User: The target is a cobalamin/iron-siderophore ABC transporter ATPase from Bacillota.

Target sequence: MSVLVDDLTTCINQIPIARHISIDAREGEFIGIIGPNGSGKSTILKSIYRALPHQSGTISIADRDISTLSAKSLAKQMAVVSQEGALSFDFTVEEMVLMGRAPHKKWFDLDSQSDRDIVDHALMQVGLIDKRERGFATLSGGEKQRALIARAISQQAKILILDEPTNHLDIHHQLQVMDLAKSLQLTVISALHDLNIAATYCNRIYVVQDGQIVRSGTPEEVLTAEMLATVFQVNAEIEQHPKTGHIHITYLSAFPAH

Starting nanobody, numbered sequentially along the chain: EVQLVESGGGLVQPGGSLRLSCAASGRTDGINAKGWYRQAPGKGRELVAGINVKTGLTGYADSVKGRFTISRDNAKNTLYLQMNSLRPEDTAVYYCAFSRWTITTRDVTITIYWGQGTLVTVSS

A model of the two together, with the target as the first chain:
Amino acid sequence: MSVLVDDLTTCINQIPIARHISIDAREGEFIGIIGPNGSGKSTILKSIYRALPHQSGTISIADRDISTLSAKSLAKQMAVVSQEGALSFDFTVEEMVLMGRAPHKKWFDLDSQSDRDIVDHALMQVGLIDKRERGFATLSGGEKQRALIARAISQQAKILILDEPTNHLDIHHQLQVMDLAKSLQLTVISALHDLNIAATYCNRIYVVQDGQIVRSGTPEEVLTAEMLATVFQVNAEIEQHPKTGHIHITYLSAFPAH
Amino acid sequence: EVQLVESGGGLVQPGGSLRLSCAASGRTDGINAKGWYRQAPGKGRELVAGINVKTGLTGYADSVKGRFTISRDNAKNTLYLQMNSLRPEDTAVYYCAFSRWTITTRDVTITIYWGQGTLVTVSS
């Protein structure tokens, strides 16, 4: 399954925030979207999963324009992990994960043994068996992210959208969430804050500045000292880590080591 | 395509220990999760312990946390459940289950394979 975003423009309050955005993802690719705060990353993601209407351009899944899909049909193809939005209901983890089954159910269907088995599978995958009866709101940030990934697993979607999945997490939970997401081998599009996380997990990266794609390619092609200076306004040393082979970025402060 | 055979059940006194084994045969590529379930007389089947095959992340039901340990031997294609400090309420038929996550051009499917079960009886 491929995702194709072609010449997308999305306005908020009639101001173009994302402008002429073109992004593609092949089946099984992990795509990162990076950029400074306010660059338009979240607007691009929200356009892709149809939380915001776009003004022009097309978004396609397997050559079908998502504007032609019902909400139920889109939810079978695409799952979203985002902590945005207040949960006004006191759902348990199990109930929240079971909500991922809704796109697969007809109007009078009761919960089946198959649905319970899928929820069990999802809870096993994310390590939350012991939390299944816990209120979702009581979970730590890392646990909340894993529970949202479990709901995405229960949807059986081929495309996974991650809206800043490591935000407000310590490094242990950041790696745990990203390892989990990568382990699913789905097609992933993720807005990422940490460039070293992007270097570790992404097959390709798009750099957004002032609502436009200004760089794209592999981590090696994109994560350069020139790009960091120009787009992020920071000096950095770029190296290939001798143990992992991944690009590693050392940010240079105003205080040189002696 | 996957066949699962549990062993290691039996009669044990409260406070005792047992180790269950689940030997898998057949085509095990694509297995993403492995788990142990149990079914006590007159009750529904419950998930007791599970493991994410790719990350190694484990999880346990509250009723067994700290007493049971799930583990695996990938070379032998075998899943284990070490059950310590057993209680009469742990009496059940124990099943292993393997879940296959298959990604096709059209969908993601989850297929679950079950063993036939092994009886564990904890009584004084």
């Amino acid at each position: 399954m491929s995702v194709l975003v072609d010449d997308l423009t999305t306005c908020i309050n009639q101001i173009p925030i994302a402008r002429h955005i073109s992004i593609d993802a092949r089946e099984g690719e992990f795509i990162g979207i990076i950029g400074p705060n306010g660059s338009g990353k979240s607007t691009i993601l929200k356009s892709i999963y149809r939380a915001l209407p776009h003004q022009s351009g097309t978004i396609s899944i397997a050559d079908r324009d998502i504007s032609t899909l019902s909400a139920k049909s889109l939810a079978k193809q695409m799952a979203v992990v985002s902590q945005e939005g207040a949960l006004s209901f006191d759902f348990t983890v199990e109930e929240m994960v079971l909500m991922g089954r809704a796109p697969h159910k007809k109007w009078f269907d009761l919960d089946s043994q198959s649905d319970r088995d899928i929820v069990d599978h999802a809870l096993m995958q994310v390590g939350l068996i012991d939390k299944r009866e816990r209120g979702f709101a009581t979970l730590s940030g890392g646990e909340k992210q894993r529970a949202l990934i479990a709901r995405a697993i229960s949807q059986q979607a081929k495309i996974l959208i991650l809206d800043e999945p490591t935000n407000h997490l310590d490094i242990h939970h950041q790696l745990q969430v990203m390892d989990l997401a990568k382990s699913l081998q789905l097609t992933v599009i993720s807005a990422l804050h940490d460039l070293n996380i992007a270097a570790t997990y992404c097959n390709r990266i798009y750099v957004v500045q002032d609502g436009q794609i200004v760089r794209s390619g592999t981590p090696e092609e994109v994560l350069t000292a020139e790009m960091l200076a120009t787009v992020f306004q920071v000096n950095a040393e770029i190296e290939q880590h001798p143990k992992t082979g991944h690009i590693h970025i050392t940010y240079l402060s105003a205080f040189p080591a002696h | 395509e996957v066949q699962l055979v549990e062993s290691g059940g039996g009669l044990v006194q409260p406070g005792g220990s047992l180790r269950l084994s689940c030997a898998a045969s057949g085509r095990t590529d694509g297995i993403n999760a492995k788990g142990w379930y149990r079914q006590a007389p007159g009750k529904g089947r419950e998930l007791v312990a599970g493991i994410n095959v790719k990350t190694g992340l484990t999880g346990y039901a509250d009723s067994v946390k700290g007493r049971f340990t799930i583990s695996r031997d990938n070379a032998k294609n075998t899943l284990y459940l070490q059950m310590n400090s057993l209680r009469p309420e742990d009496t059940a038929v124990y099943y292993c289950a393997f879940s296959r996550w298959t990604i096709t051009t059209r969908d993601v499917t989850i297929t679950i394979y079950w063993g036939q079960g092994t009886l564990v009886t904890v009584s004084s």

Advisor: Every structure and outcome here comes from computational prediction, and none reflects a binding measurement.

User: What does G35S do in the nanobody's CDR1?

Advisor: It is predicted to destabilize the complex. Gly35 only grazes the target's Met124, whereas serine rests against it, and the binder's Leu47 loses its own contact with that methionine. A small polar group may be a poor exchange for leucine against a hydrophobic side chain. The starting design remains the incumbent.

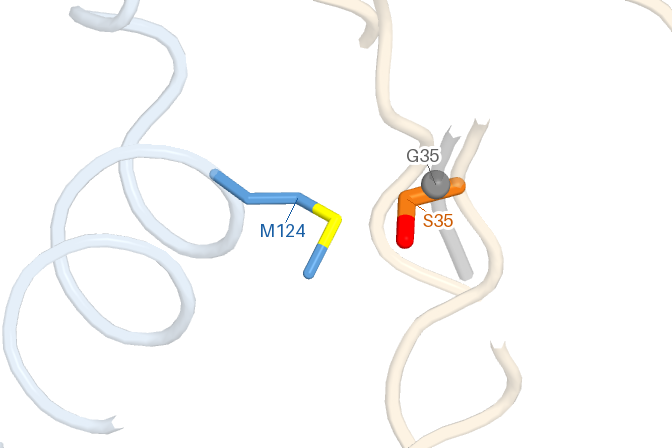
G35S beside target Met124, with the old side chain in gray, the new one in orange and target residues in blue. Throughout, dashed lines are the polar contacts of just the one model drawn; the discussion ignores those that don't recur across predictions.

User: What about I110K, in CDR3?

Advisor: This mutation is predicted to destabilize the complex severely, and it is dropped. Ile110 lies against the target's Ile118, His121 and Gln156, while lysine finds no lasting partner. The binder's Trp101 also shifts toward Ile118 and Gln156, giving up its contact with Leu186 and its hydrogen bond to the Leu184 backbone. The site probably suits a compact hydrophobic group better than a long, charged one.

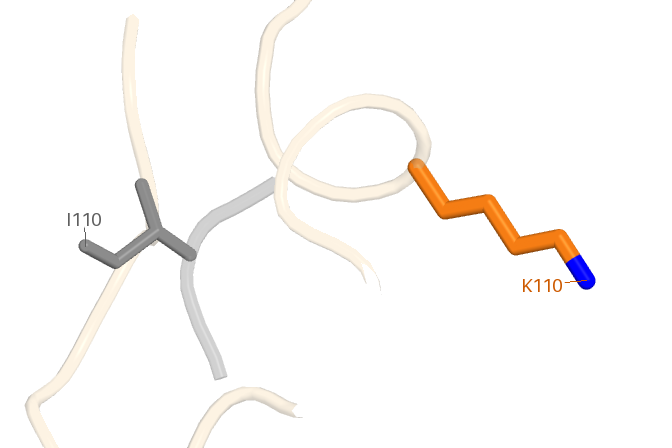
I110K, with the old binder laid onto the new pose and no target residue close enough to draw.

User: How does L57W/I110T/I112V fare?

Advisor: A large destabilization is predicted, so the incumbent stays. In CDR2, Leu57 touches the target's Val126 and Gly127, and tryptophan keeps Val126 while reaching Arg146, Gln176 and Leu180. In CDR3, Thr110 hydrogen-bonds to Gln156 but lets go of Ile118, and Val112 loses isoleucine's hold on Asp117. The pose shifts, breaking the hydrogen bonds from binder Ser99 to His121 and from binder Val108 to Gln156. Shrinking the CDR3 side chains may loosen the fit, but no single mutation can be blamed.

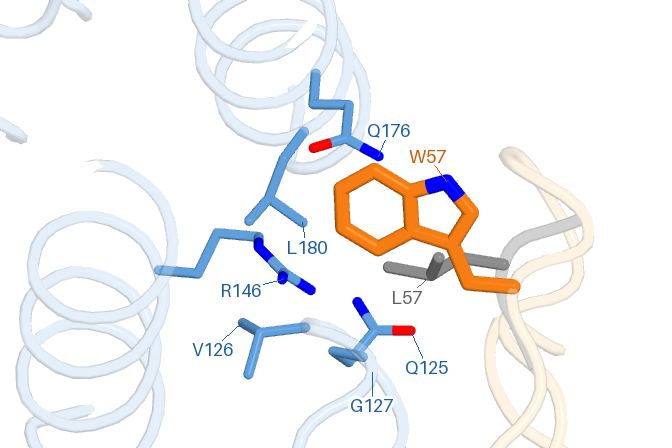
L57W with target Val126, Gly127, Arg146, Gln176 and Leu180.

User: And N32L/L57F/I110Q?

Advisor: This variant is predicted to destabilize the complex greatly and is set aside. It yields no reliable binding arrangement, so its contacts cannot be read. Asn32 in CDR1 only skims the target's His121 and Gln125, while Leu57 and Ile110 both sit firmly on the target. A polar residue at 110 is a plausible culprit, given the lysine result, though the other mutations could contribute.

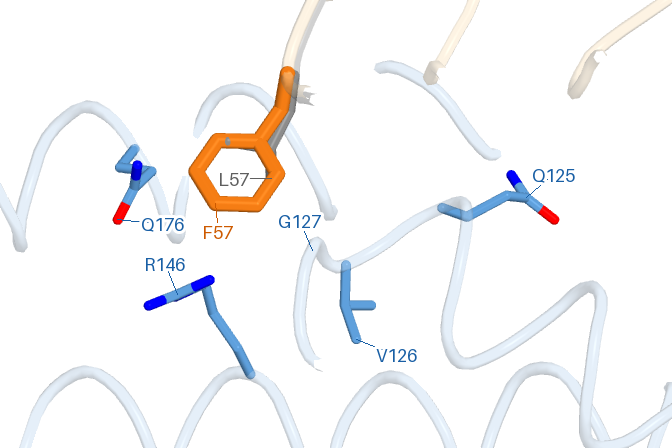
L57F near target Gln125, Val126, Gly127, Arg146 and Gln176.

User: What happens with T109S in CDR3?

Advisor: The prediction is a less stable complex, so Thr109 stays. Threonine and serine both make only glancing contact with the target's Gln156, which leaves the result unexplained. Threonine's branched side chain might help hold the loop in an extended shape.

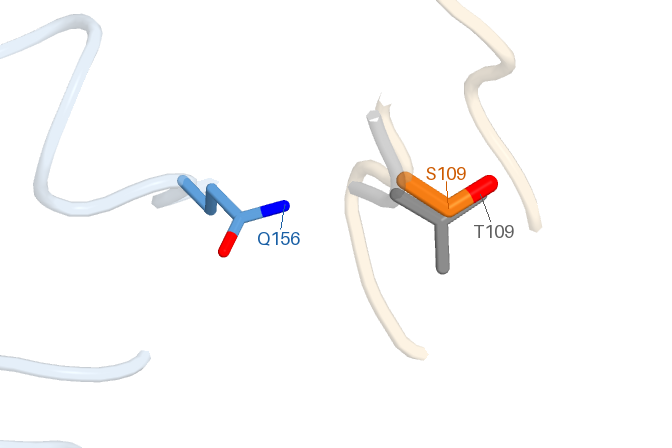
T109S next to target Gln156.

User: What does I112Y do?

Advisor: It is predicted to stabilize the complex. Ile112 contacts only the target's Asp117. Tyrosine lies along the helix carrying Asp117, His121 and Met124, and hydrogen-bonds to the backbone of Asp117 and His121. A broad ring tipped with a hydroxyl seems well matched to this partly polar surface. The I112Y variant becomes the incumbent.

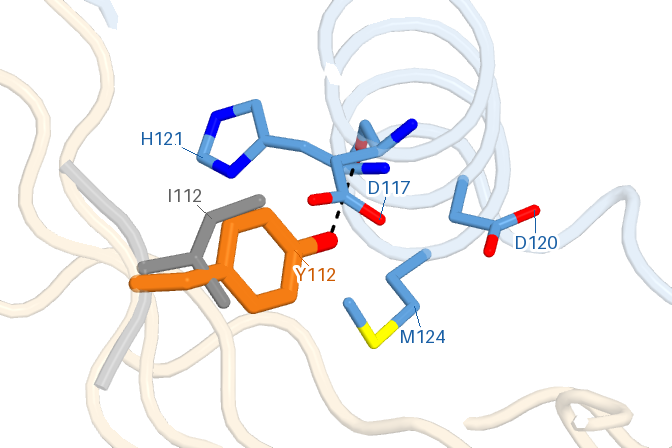
I112Y with target Asp117, Asp120, His121 and Met124.

User: How about D107E, also in CDR3?

Advisor: D107E is predicted to destabilize the complex and is not kept. Either acid makes only marginal contact with the target's Lys158, but with glutamate, the binder's Thr104 loses a backbone hydrogen bond to that residue. The shorter aspartate may support the loop geometry that this bond needs.

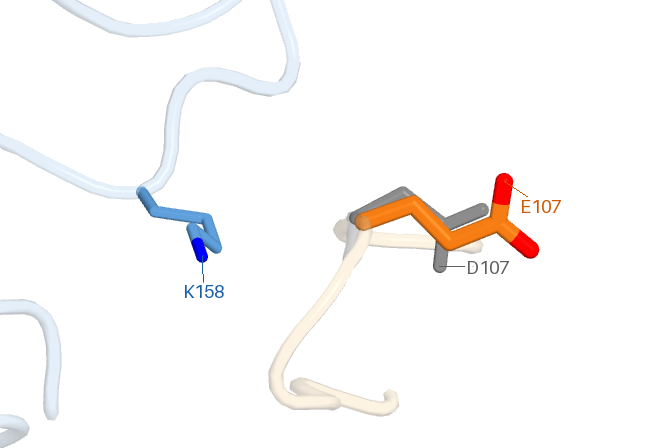
D107E near target Lys158.

User: What comes of L57E/D107G/I110L?

Advisor: Together they are predicted to destabilize the complex sharply, leaving the incumbent in place. No dependable pose emerges. Glutamate puts a charge where Leu57 met the target's Val126 and Gly127, glycine could make CDR3 floppier, and leucine changes the shape offered to Ile118 and His121. Any of these might be responsible, so leucine at 110 cannot be judged separately.

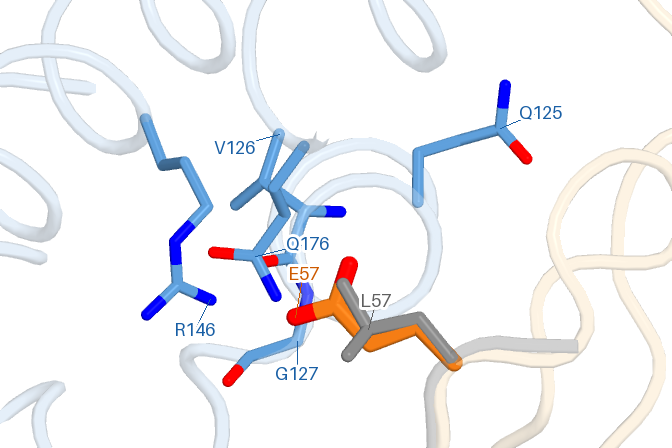
L57E near target Val126, Gly127 and Arg146, with the variant laid onto the earlier design's pose.

User: And T55F/I103V/T105S?

Advisor: This combination is predicted to stabilize the complex, and it joins I112Y in the new incumbent. In CDR2, Thr55 touches only the target's Asp179, whereas phenylalanine also covers Leu180 and Ser183. In CDR3, Val103 keeps isoleucine's contact with Leu186 but not those with Lys158 and Gln185, and Ser105 preserves threonine's backbone hydrogen bond to Lys158.

Elsewhere, the binder's Trp101 gains contact with Leu184, while its Lys54 leaves Ser183 and its Leu57 leaves Val126. Wider hydrophobic coverage by Phe55 is an appealing explanation, but the mutations arrive together and share the credit.

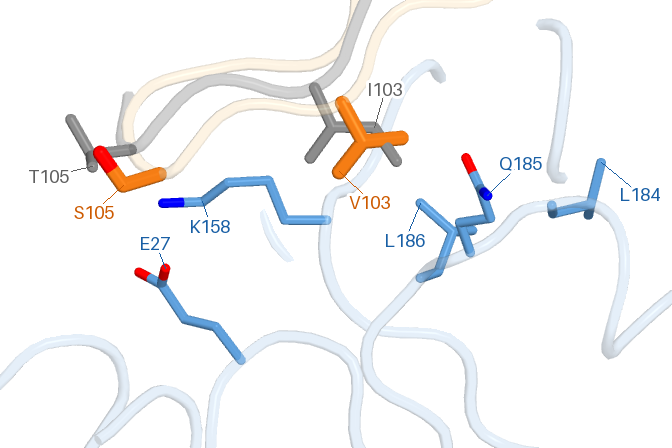
I103V and T105S with target Glu27, Lys158, Leu184, Gln185 and Leu186.

User: What is the effect of N52Y/G59R/S105T?

Advisor: The complex is predicted to be much less stable, and the variant is discarded. With no trustworthy pose, only the old contacts offer clues. In CDR2, Asn52 hydrogen-bonds to the backbone of the target's Gln125, and Gly59 just brushes Ile129 and Asp130. Tyrosine and arginine may be too bulky there. Thr105 seems a less likely cause, since earlier incumbents accommodate it.

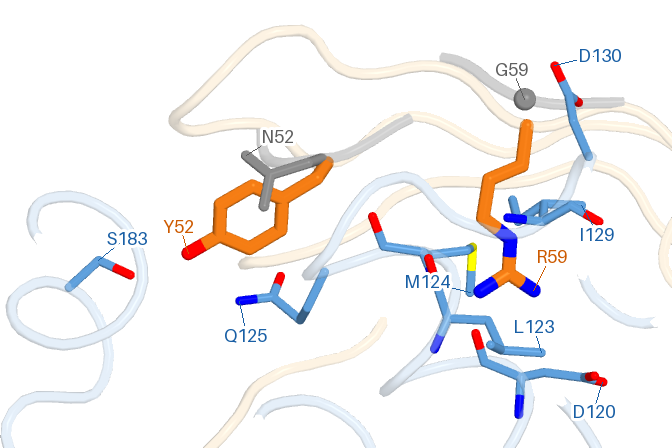
G59R and N52Y near target Met124, Gln125, Ile129 and Asp130, with the variant laid onto the earlier design's pose.

User: What does G35S do on the current incumbent?

Advisor: Predicted stability is essentially unchanged, and Gly35 stays. Serine again turns a faint contact with the target's Met124 into a fuller one, but this time the binder's Leu47 keeps its place. That may be why the earlier penalty disappears, and it suggests that a mutation's effect depends on the surrounding sequence.

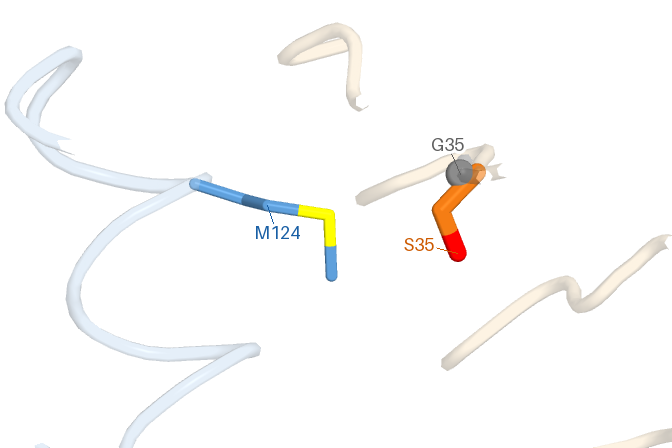
G35S beside target Met124.

User: How does F55W/S105D/Y112N turn out?

Advisor: It is predicted to destabilize the complex heavily, so the incumbent holds. No convincing pose is found. Tryptophan may overfill the site of Phe55 on the target's Asp179, Leu180 and Ser183. Aspartate brings a negative charge to the loop near the target's Glu27, and asparagine lacks the ring that Tyr112 lays against Asp117 and His121. These possible costs cannot be separated.

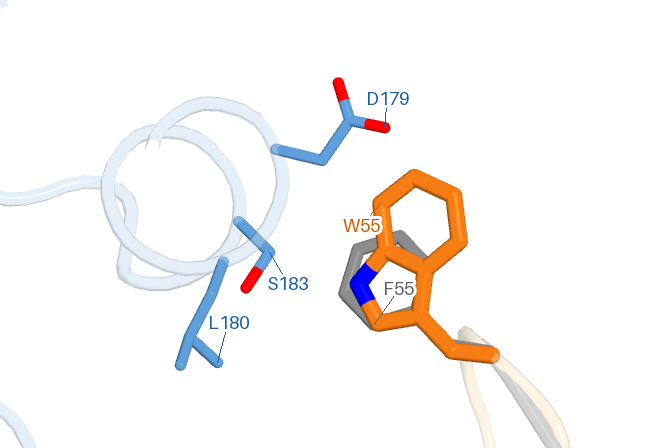
F55W near target Asp179, Leu180 and Ser183, with the variant laid onto the earlier design's pose.

User: What about N32S/S105R/V108Y?

Advisor: Strong destabilization is predicted, and none of these mutations is carried forward. Ser32 hydrogen-bonds to the target's Gln125, which asparagine only skimmed. Arg105 keeps the backbone bond to Lys158 and adds a salt bridge to Glu27. Tyr108 extends to Ala157 and Leu186, but lacks valine's backbone hydrogen bond to Gln156.

The binder's Trp101 also loses its bond to the Leu184 backbone, as it does with I110K. The larger side chains may unseat CDR3 in ways that the added contacts cannot repay, though which mutation matters is unresolved.

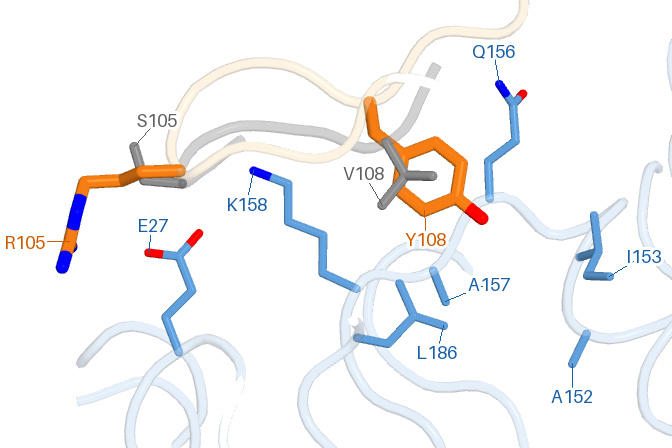
V108Y and S105R with target Glu27, Gln156, Ala157, Lys158 and Leu186.

User: And R106K, in CDR3?

Advisor: It is predicted to leave the complex about as stable as before, so Arg106 remains. Both residues are positive and scarcely meet the target's Lys158, which may explain the tolerance. The binder's Tyr112 trades its backbone partner His121 for Ile118, and both it and binder Ser99 stop resting against His121, with no evident net cost.

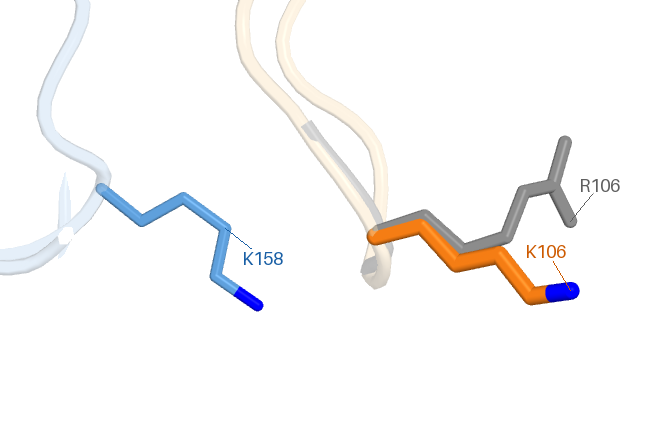
R106K near target Lys158.

User: Which design is best overall, and what does this target want from a binder?

Advisor: The best carries T55F/I103V/T105S/I112Y. It is predicted to form a far more stable complex than the starting design, with a confidently modelled interface.

Final sequence: EVQLVESGGGLVQPGGSLRLSCAASGRTDGINAKGWYRQAPGKGRELVAGINVKFGLTGYADSVKGRFTISRDNAKNTLYLQMNSLRPEDTAVYYCAFSRWTVTSRDVTITYYWGQGTLVTVSS

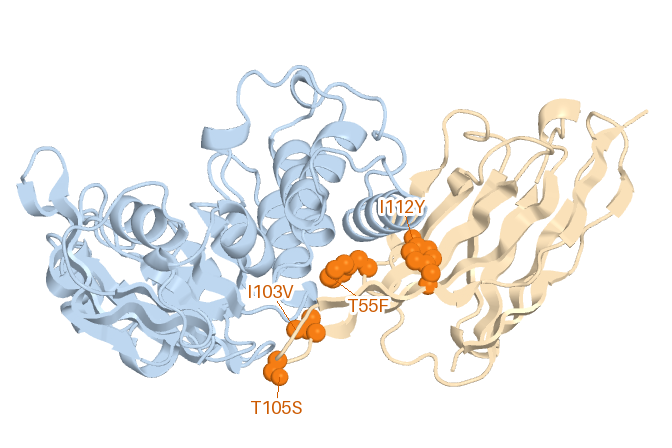
The whole final complex, with the target in pale blue, the binder in pale orange and the side chains that differ from the start as orange spheres.

The predictions favor hydrophobic and aromatic side chains supported by backbone hydrogen bonds. The clearest single-mutation evidence is for the binder's Ile110 against target Ile118 and His121, and for Tyr112, with its ring and hydroxyl, along Asp117 and His121. Binder Trp101 covers Ile153, Leu184 and Leu186, with Val103 beside it. Phe55 on Asp179, Leu180 and Ser183 is favored as part of a combination.

Compact residues at binder positions 52, 105 and 108 maintain hydrogen bonds with target Gln125, Lys158 and Gln156, respectively. The framework contributes too, though no variant tests it: Leu47 sits on Met124 and Ile129, Tyr37 hydrogen-bonds to Asp120, and Arg45 and Lys65 form salt bridges with Asp117 and Asp130.

The predictions disfavor lysine at 110, and even conservative swaps at Asp107 and Thr109, while serine at 35 offers no gain. Bulky replacements at 52, 57, 59 and 108 appear only in poorly performing combinations, so they warrant caution. Above all, the models argue against adding contacts at the expense of those that hold CDR3 in place.